# A nanobody on the surface of a DUF4160 protein

The surface covered by this nanobody was a set of strands and adjoining loops on a bacterial DUF4160 domain-containing protein, mixing hydrophobic and charged side chains. Nobody measured binding: every structure and outcome here was a computed prediction.

Target sequence: MSPTVFRKAGYRFFFISREEERMHVHVVSADGEAKFWLKPNIELARNYRYPVPQLRYIKALIEEQYDELTGAWRGYFRR

Starting nanobody: QVQLVESGGGLVQAGGSLRLSCAASRSIASLLFIGWYRQAPGKQRELVADIWNDGITFYADSVKGRFTIARDNAKNTAYLQMNSLKPEDTAVYYCNAFDDDSSFGNLWGQGTQVTVSS

Co-folded model of the target and the binder:
């Protein structure tokens, strides 16, 4: 099953298929990588090299695309 | 940890072609994606192309139709075929991959220089 890729503002947002039941999204860029939980709230799960202001910006991008991301998750993992 | 080594860079005239290679120290079939960024002098590093483990490819608008990404799982190598090169393609090209079996999934090579003269 292919992961879903969503691209915005130089970031690649994607799902990793193998084991997680809790809704989440991974993000990478030239500057670093992070994982955010999407449910029950948007919450940082892991961070590598992003400073706090950049994490706030990434979180805002996730908030803007929340319905698209949660819809993509359900489509990807429900098939 | 997976190591990535780029090769195939060089000096080429505008309109020419180059093929970049990125050799991985483990099977590239286990990587979620592999691809290239580039960084021109004074600019930020930008994604050029990637290929995902299901074969889906992506290209930046600036290179679409001129560059082709492919992988050879048997040789643990990804290739970027760069045709119709322009001076604005001049940059250091960095191999980038994601290893979802690693604590630090996002991986980088050391870079290879591509210079396109007019």
């Amino acid at each position: 099953m292919s992961p879903t890729v969503f691209r915005k503002a130089g970031y690649r947002f994607f799902f990793i298929s193998r084991e997680e039941e809790r809704m989440h999204v991974h993000v990478v860029s030239a500057d670093g990588e992070a994982k955010f939980w999407l449910k029950p709230n948007i919450e940082l799960a892991r961070n590598y090299r992003y400073p706090v202001p950049q994490l706030r910006y990434i979180k805002a991008l996730i908030e803007e695309q929340y319905d698209e991301l949660t819809g993509a998750w359900r489509g990807y993992f429900r098939r | 940890q997976v190591q990535l080594v780029e090769s195939g860079g060089g000096l080429v005239q505008a309109g020419g072609s180059l093929r970049l290679s990125c050799a991985a120290s483990r099977s590239i079939a286990s990587l979620l994606f592999i691809g290239w960024y580039r960084q021109a002098p004074g600019k930020q590093r930008e994604l050029v192309a990637d290929i995902w483990n299901d074969g889906i490819t992506f290209y930046a608008d600036s290179v679409k139709g001129r560059f082709t990404i492919a992988r050879d799982n048997a040789k643990n190598t990804a290739y970027l075929q760069m045709n119709s090169l322009k001076p604005e393609d001049t940059a250091v090209y960095y191999c980038n991959a994601f290893d979802d079996d690693s604590s630090f999934g996002n991986l980088w090579g050391q870079g290879t220089q591509v210079t396109v003269s007019s």

Residues were numbered sequentially along each chain, without an antibody numbering scheme. Each trial made one replacement in the incumbent, the best design up to that point, and was judged against it.

## The target's strands at Arg7, Arg12 and Val28

Trial 1, F58I in CDR2, gave a far poorer predicted binder. Binder Phe58 had rested against target Arg7, and the isoleucine variant could not be placed reliably on the target. An aromatic ring offers a flat, electron-rich face to arginine's positive charge, which a branched aliphatic chain probably could not replace.

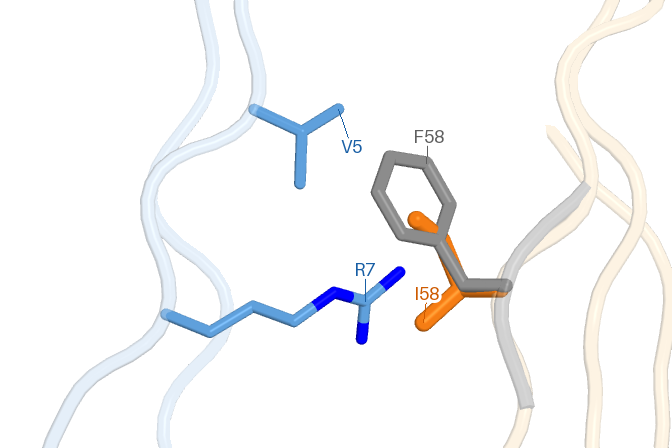
F58I overlaid on the incumbent's pose near target Val5 and Arg7, with the old side chain gray, the new one orange and target residues blue. Throughout, dashed lines are the polar contacts of just the one model drawn; the discussion ignores those that don't recur across predictions.

In trial 2, F33G in CDR1 made the nanobody a much poorer predicted binder. Its Phe33 had lain against target Arg12, Phe14 and Val28. With glycine, no dependable complex emerged, presumably because removing the side chain left a gap over these strand residues and loosened the backbone.

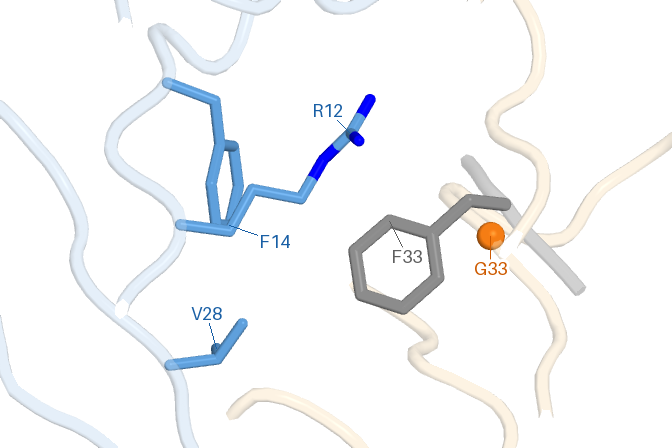
F33G beside target Arg12, Phe14 and Val28.

With N106H in CDR3, trial 3 produced a far poorer predicted binder. Binder Asn106 had touched target Val28 and Glu33, hydrogen bonded to the backbone of target Ser29, and used its own backbone to bond to Glu33. The histidine variant's placement was uncertain. Its rigid ring may have been unable to meet the same hydrogen-bond geometry.

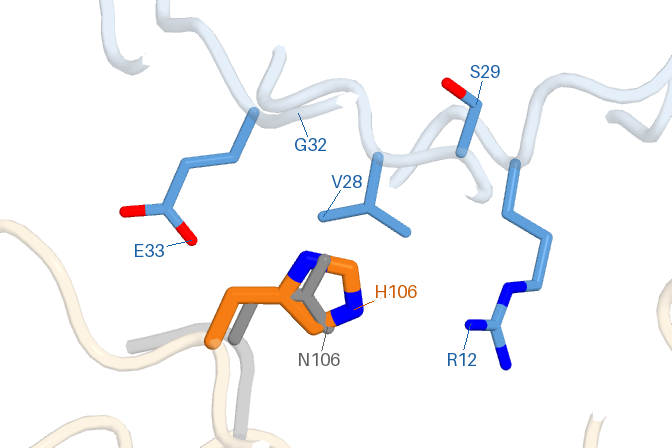
N106H with target Arg12, Val28, Ser29, Gly32 and Glu33.

## Around target Phe14 and Arg12

Trial 4 introduced W52Q in CDR2, and the result was a poorer predicted binder. Binder Trp52 had covered target Pro3, Val5 and Phe14. Glutamine instead lay against target Arg12 and hydrogen bonded to it and to target Thr4. These polar contacts apparently did not repay the loss of a broad ring over nonpolar surface.

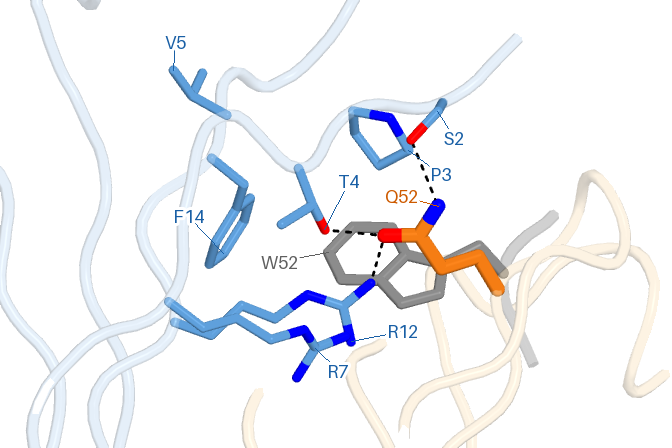
W52Q among target Ser2, Pro3, Thr4, Val5, Arg7, Arg12 and Phe14.

A far poorer predicted binder came from F98A, the CDR3 replacement of trial 5. Binder Phe98 had nestled against target Phe14, Ile16 and Val28, a wholly hydrophobic cluster. The alanine variant found no convincing position, and its methyl group was probably too small to cover that patch.

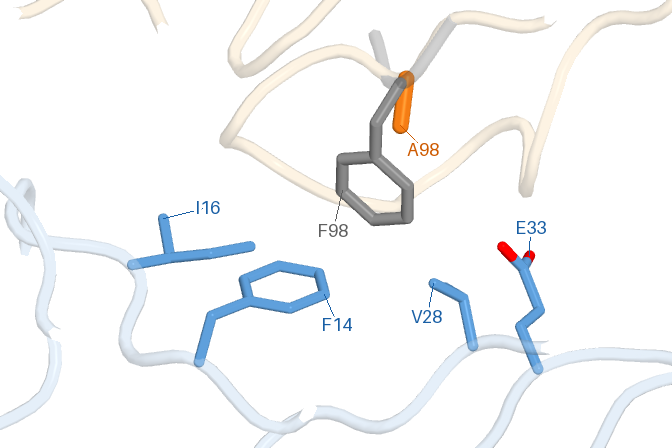
F98A overlaid on the incumbent's pose, with target Phe14, Ile16, Val28 and Glu33.

Trial 6 put F33L into CDR1 and yielded a much poorer predicted binder. The ring's contacts with target Arg12, Phe14 and Val28 gave way to an unreliable arrangement, as they had with glycine. Since leucine is also hydrophobic, the site seemed to need phenylalanine's size or flat shape as well.

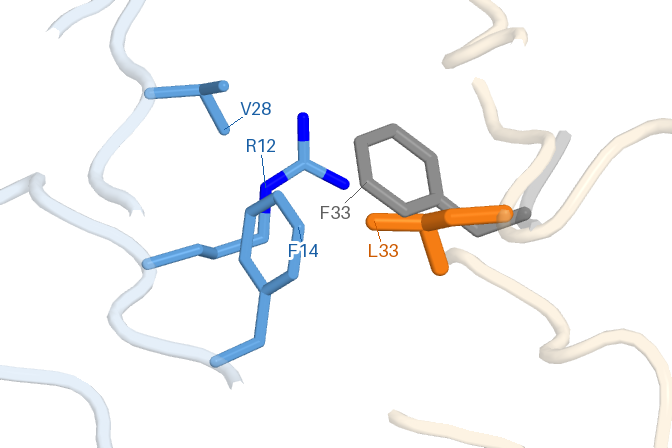
F33L overlaid on the incumbent's pose, with target Arg12, Phe14 and Val28.

F98V, in trial 7, was a far poorer predicted binder than the incumbent. As with alanine, no trustworthy complex was obtained. Valine adds nonpolar bulk close to the backbone, but it probably lacked the reach to span target Phe14, Ile16 and Val28 as the CDR3 ring had.

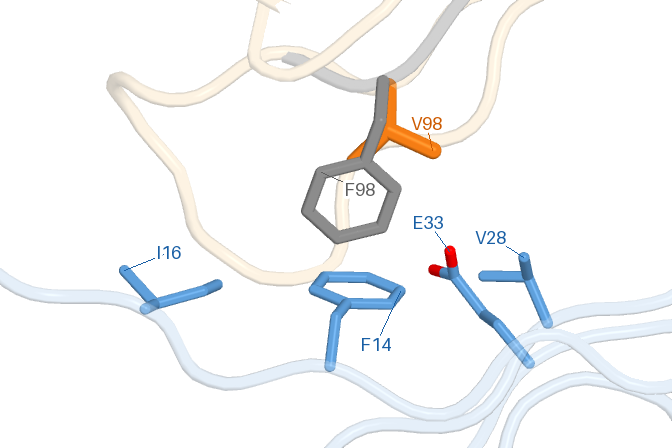
F98V overlaid on the incumbent's pose near target Phe14, Ile16, Val28 and Glu33.

In trial 8, D50L in CDR2 led to a much poorer predicted binder. Binder Asp50 had formed salt bridges with target Arg7 and Arg12, whereas the leucine variant had no well-defined binding position. Leucine has neither a charge nor a hydrogen-bonding side chain, so it likely left the arginines without a partner.

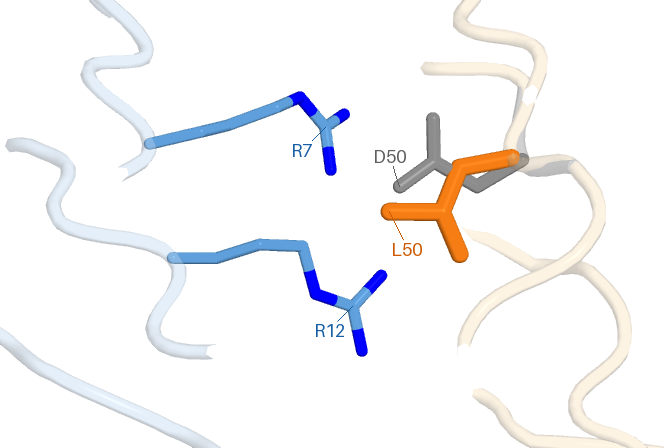
D50L overlaid on the incumbent's pose beside target Arg7 and Arg12.

## The target's N-terminal stretch and Tyr48

Trial 9, D54N in CDR2, gave a poorer predicted binder. Aspartate and asparagine both touched target Ser2 and hydrogen bonded to it, so the contacts did not explain the difference. The lost negative charge may have mattered near the target's amino terminus, but that remained a guess.

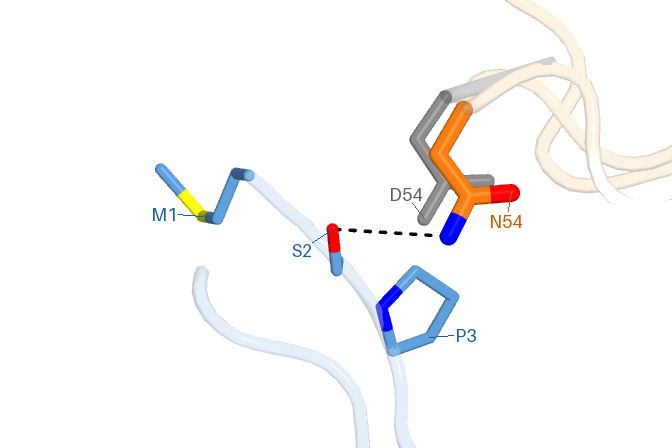
D54N next to target Met1, Ser2 and Pro3.

The L32F variant of trial 10 was a far poorer predicted binder. Leu32, in the binder's CDR1, had fitted against target Pro3 and Phe14, and with phenylalanine the complex could not be modelled with confidence. The larger, stiffer side chain may have crowded this spot.

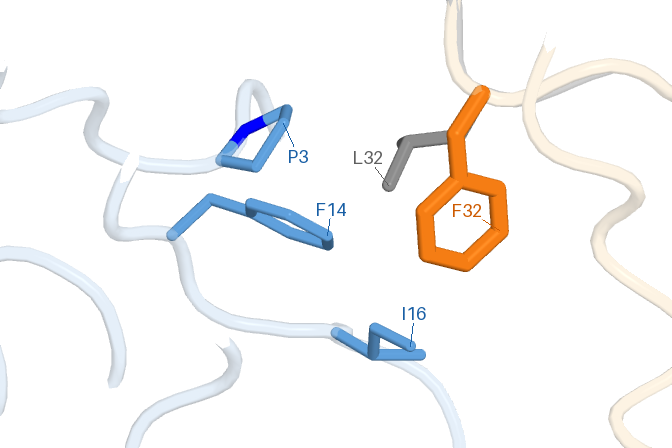
L32F overlaid on the incumbent's pose, with target Pro3, Phe14 and Ile16.

For trial 11, F104M in CDR3 resulted in a much poorer predicted binder. Binder Phe104 had leaned on target Tyr48, but the methionine variant settled into no reliable orientation. A flexible chain was probably a weak substitute for ring against ring. The starting design therefore remained the incumbent.

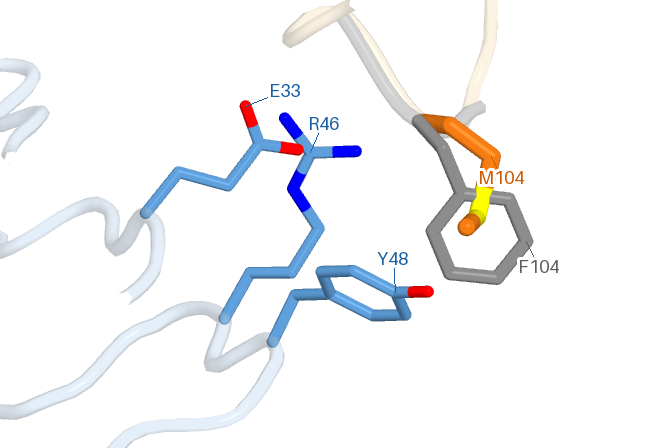
F104M with target Glu33, Arg46 and Tyr48.

Trial 12 brought I56E into CDR2, creating a better predicted binder that became the incumbent. Binder Ile56 had made no persistent contact with the target, and glutamate only grazed target Val5, too little to explain the gain. A charged group may simply have suited this peripheral position better than a hydrophobic one.

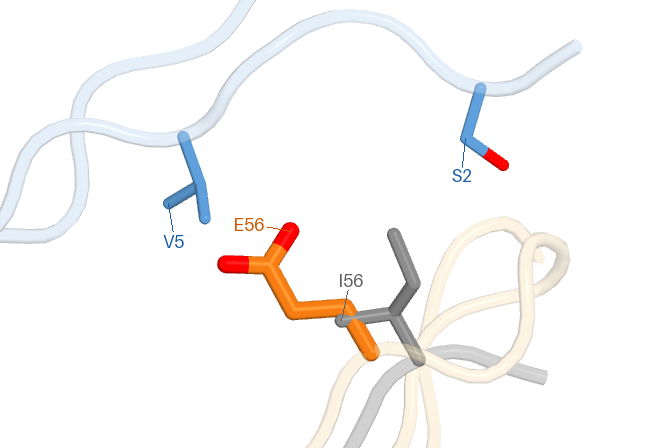
I56E near target Ser2 and Val5.

## From the target's Gly32 strand across to Phe14

Adding N106Q to the Glu56 design in trial 13 gave a better predicted binder. Like asparagine, the CDR3 glutamine touched target Val28 and hydrogen bonded to the backbone of target Ser29, while its own backbone still bonded to target Glu33. It no longer packed against Glu33, but gained a hydrogen bond to the backbone of target Gly32. The extra methylene plausibly let a flexible amide reach further, in a way histidine's ring could not. The new incumbent carried both I56E and N106Q.

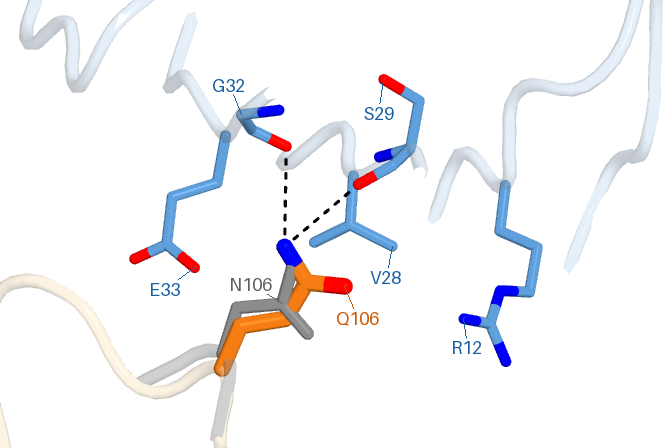
N106Q with target Arg12, Val28, Ser29, Gly32 and Glu33.

Trial 14 made W52Q in this incumbent, and the variant was a poorer predicted binder. Tryptophan's contacts with target Val5 and Phe14 were exchanged for hydrogen bonds to target Thr4, including its backbone, and Arg12. Elsewhere, binder Phe33 parted from target Val28, while binder Tyr37 lost its hydrogen bond to Arg12 and binder Leu47 its contact with that arginine. The tryptophan thus appeared to support its neighbours as well as cover nonpolar surface.

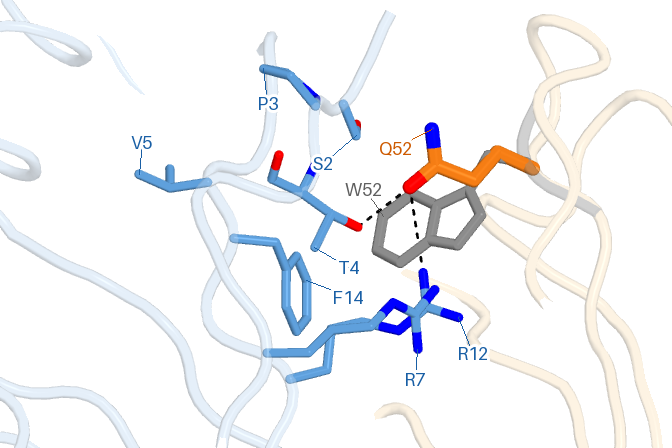
W52Q amid target Ser2, Pro3, Thr4, Val5, Arg7, Arg12 and Phe14.

With F98E, trial 15 produced a far poorer predicted binder. In place of a ring on target Phe14, Ile16 and Val28, a negative charge sat close to target Glu33. Binder Trp52 gained contact with target Arg12, but binder Phe33 lost Arg12 and Phe14, and binder Tyr37 lost its hydrogen bond to Arg12. Repulsion probably contributed, although the alanine and valine results suggested that losing the ring was damaging enough.

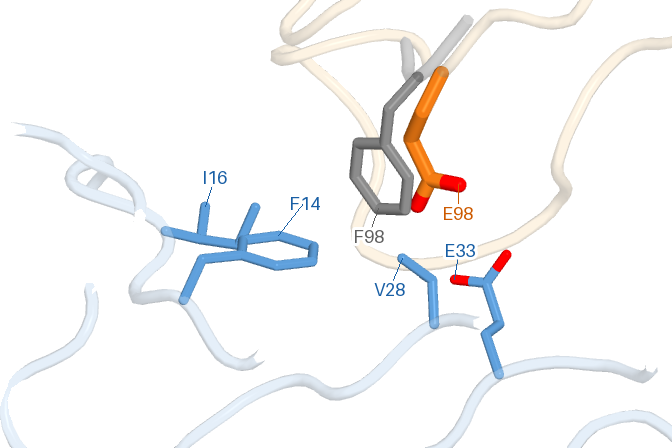
F98E with target Phe14, Ile16, Val28 and Glu33.

L32V, in trial 16, left a comparable predicted binder, and the incumbent was retained. Binder Leu32 had touched target Phe14, and valine touched both Phe14 and Ile16. Further away, binder Asp101 lost its salt bridge to target Arg18, and binder Phe104 drew away from target Glu33 and Asn47. The gains and losses may have offset each other. This spot seemed to tolerate a smaller aliphatic side chain far more readily than a ring.

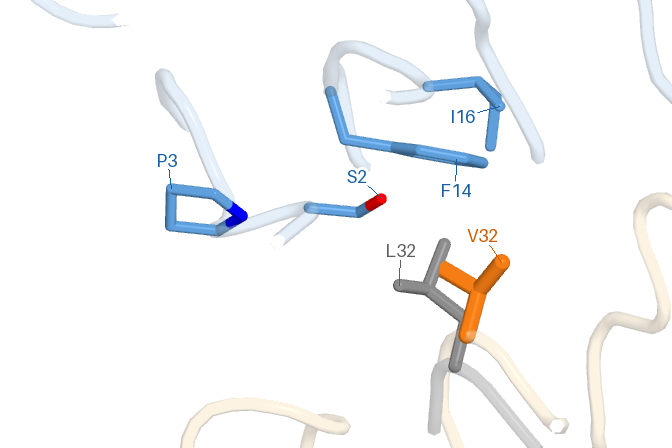
L32V with target Ser2, Pro3, Phe14 and Ile16.

## The interface as a whole

The best design overall came from trial 13. With I56E and N106Q, it was a far better predicted binder than the starting nanobody, and its interface was modelled with confidence.

Final nanobody: QVQLVESGGGLVQAGGSLRLSCAASRSIASLLFIGWYRQAPGKQRELVADIWNDGETFYADSVKGRFTIARDNAKNTAYLQMNSLKPEDTAVYYCNAFDDDSSFGQLWGQGTQVTVSS

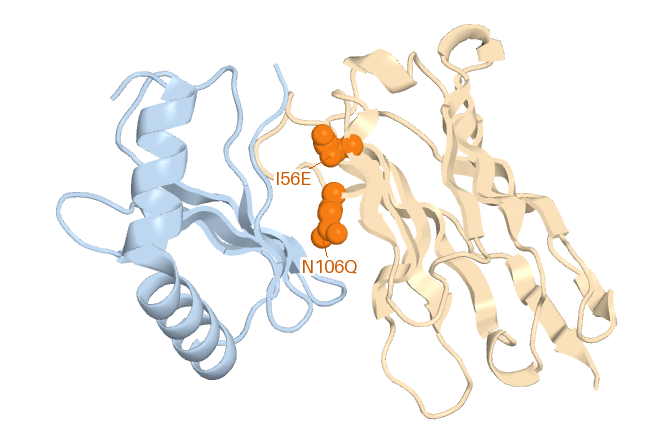
The whole final complex, with the target pale blue, the binder pale orange and the side chains that differ from the start as orange spheres.

The predictions favored large aromatic side chains over the target's hydrophobic patch: binder Phe33 on Arg12, Phe14 and Val28, binder Phe98 on Phe14, Ile16 and Val28, and binder Trp52 on Val5 and Phe14. They also favored rings at binder positions 58 and 104, facing target Arg7 and Tyr48, and a modest aliphatic side chain, leucine or valine, at position 32.

Among polar positions, they favored binder Asp50 paired with target Arg7 and Arg12, aspartate over asparagine at 54, glutamate over isoleucine at 56, and a long, flexible amide at 106 reaching the target backbone at Ser29 and Gly32. The replacements to avoid, by these predictions, were those that traded an interface ring for a smaller or more flexible side chain, removed the charge facing the arginines, put an acid at binder position 98 near target Glu33, or introduced a ring at binder position 32 or 106.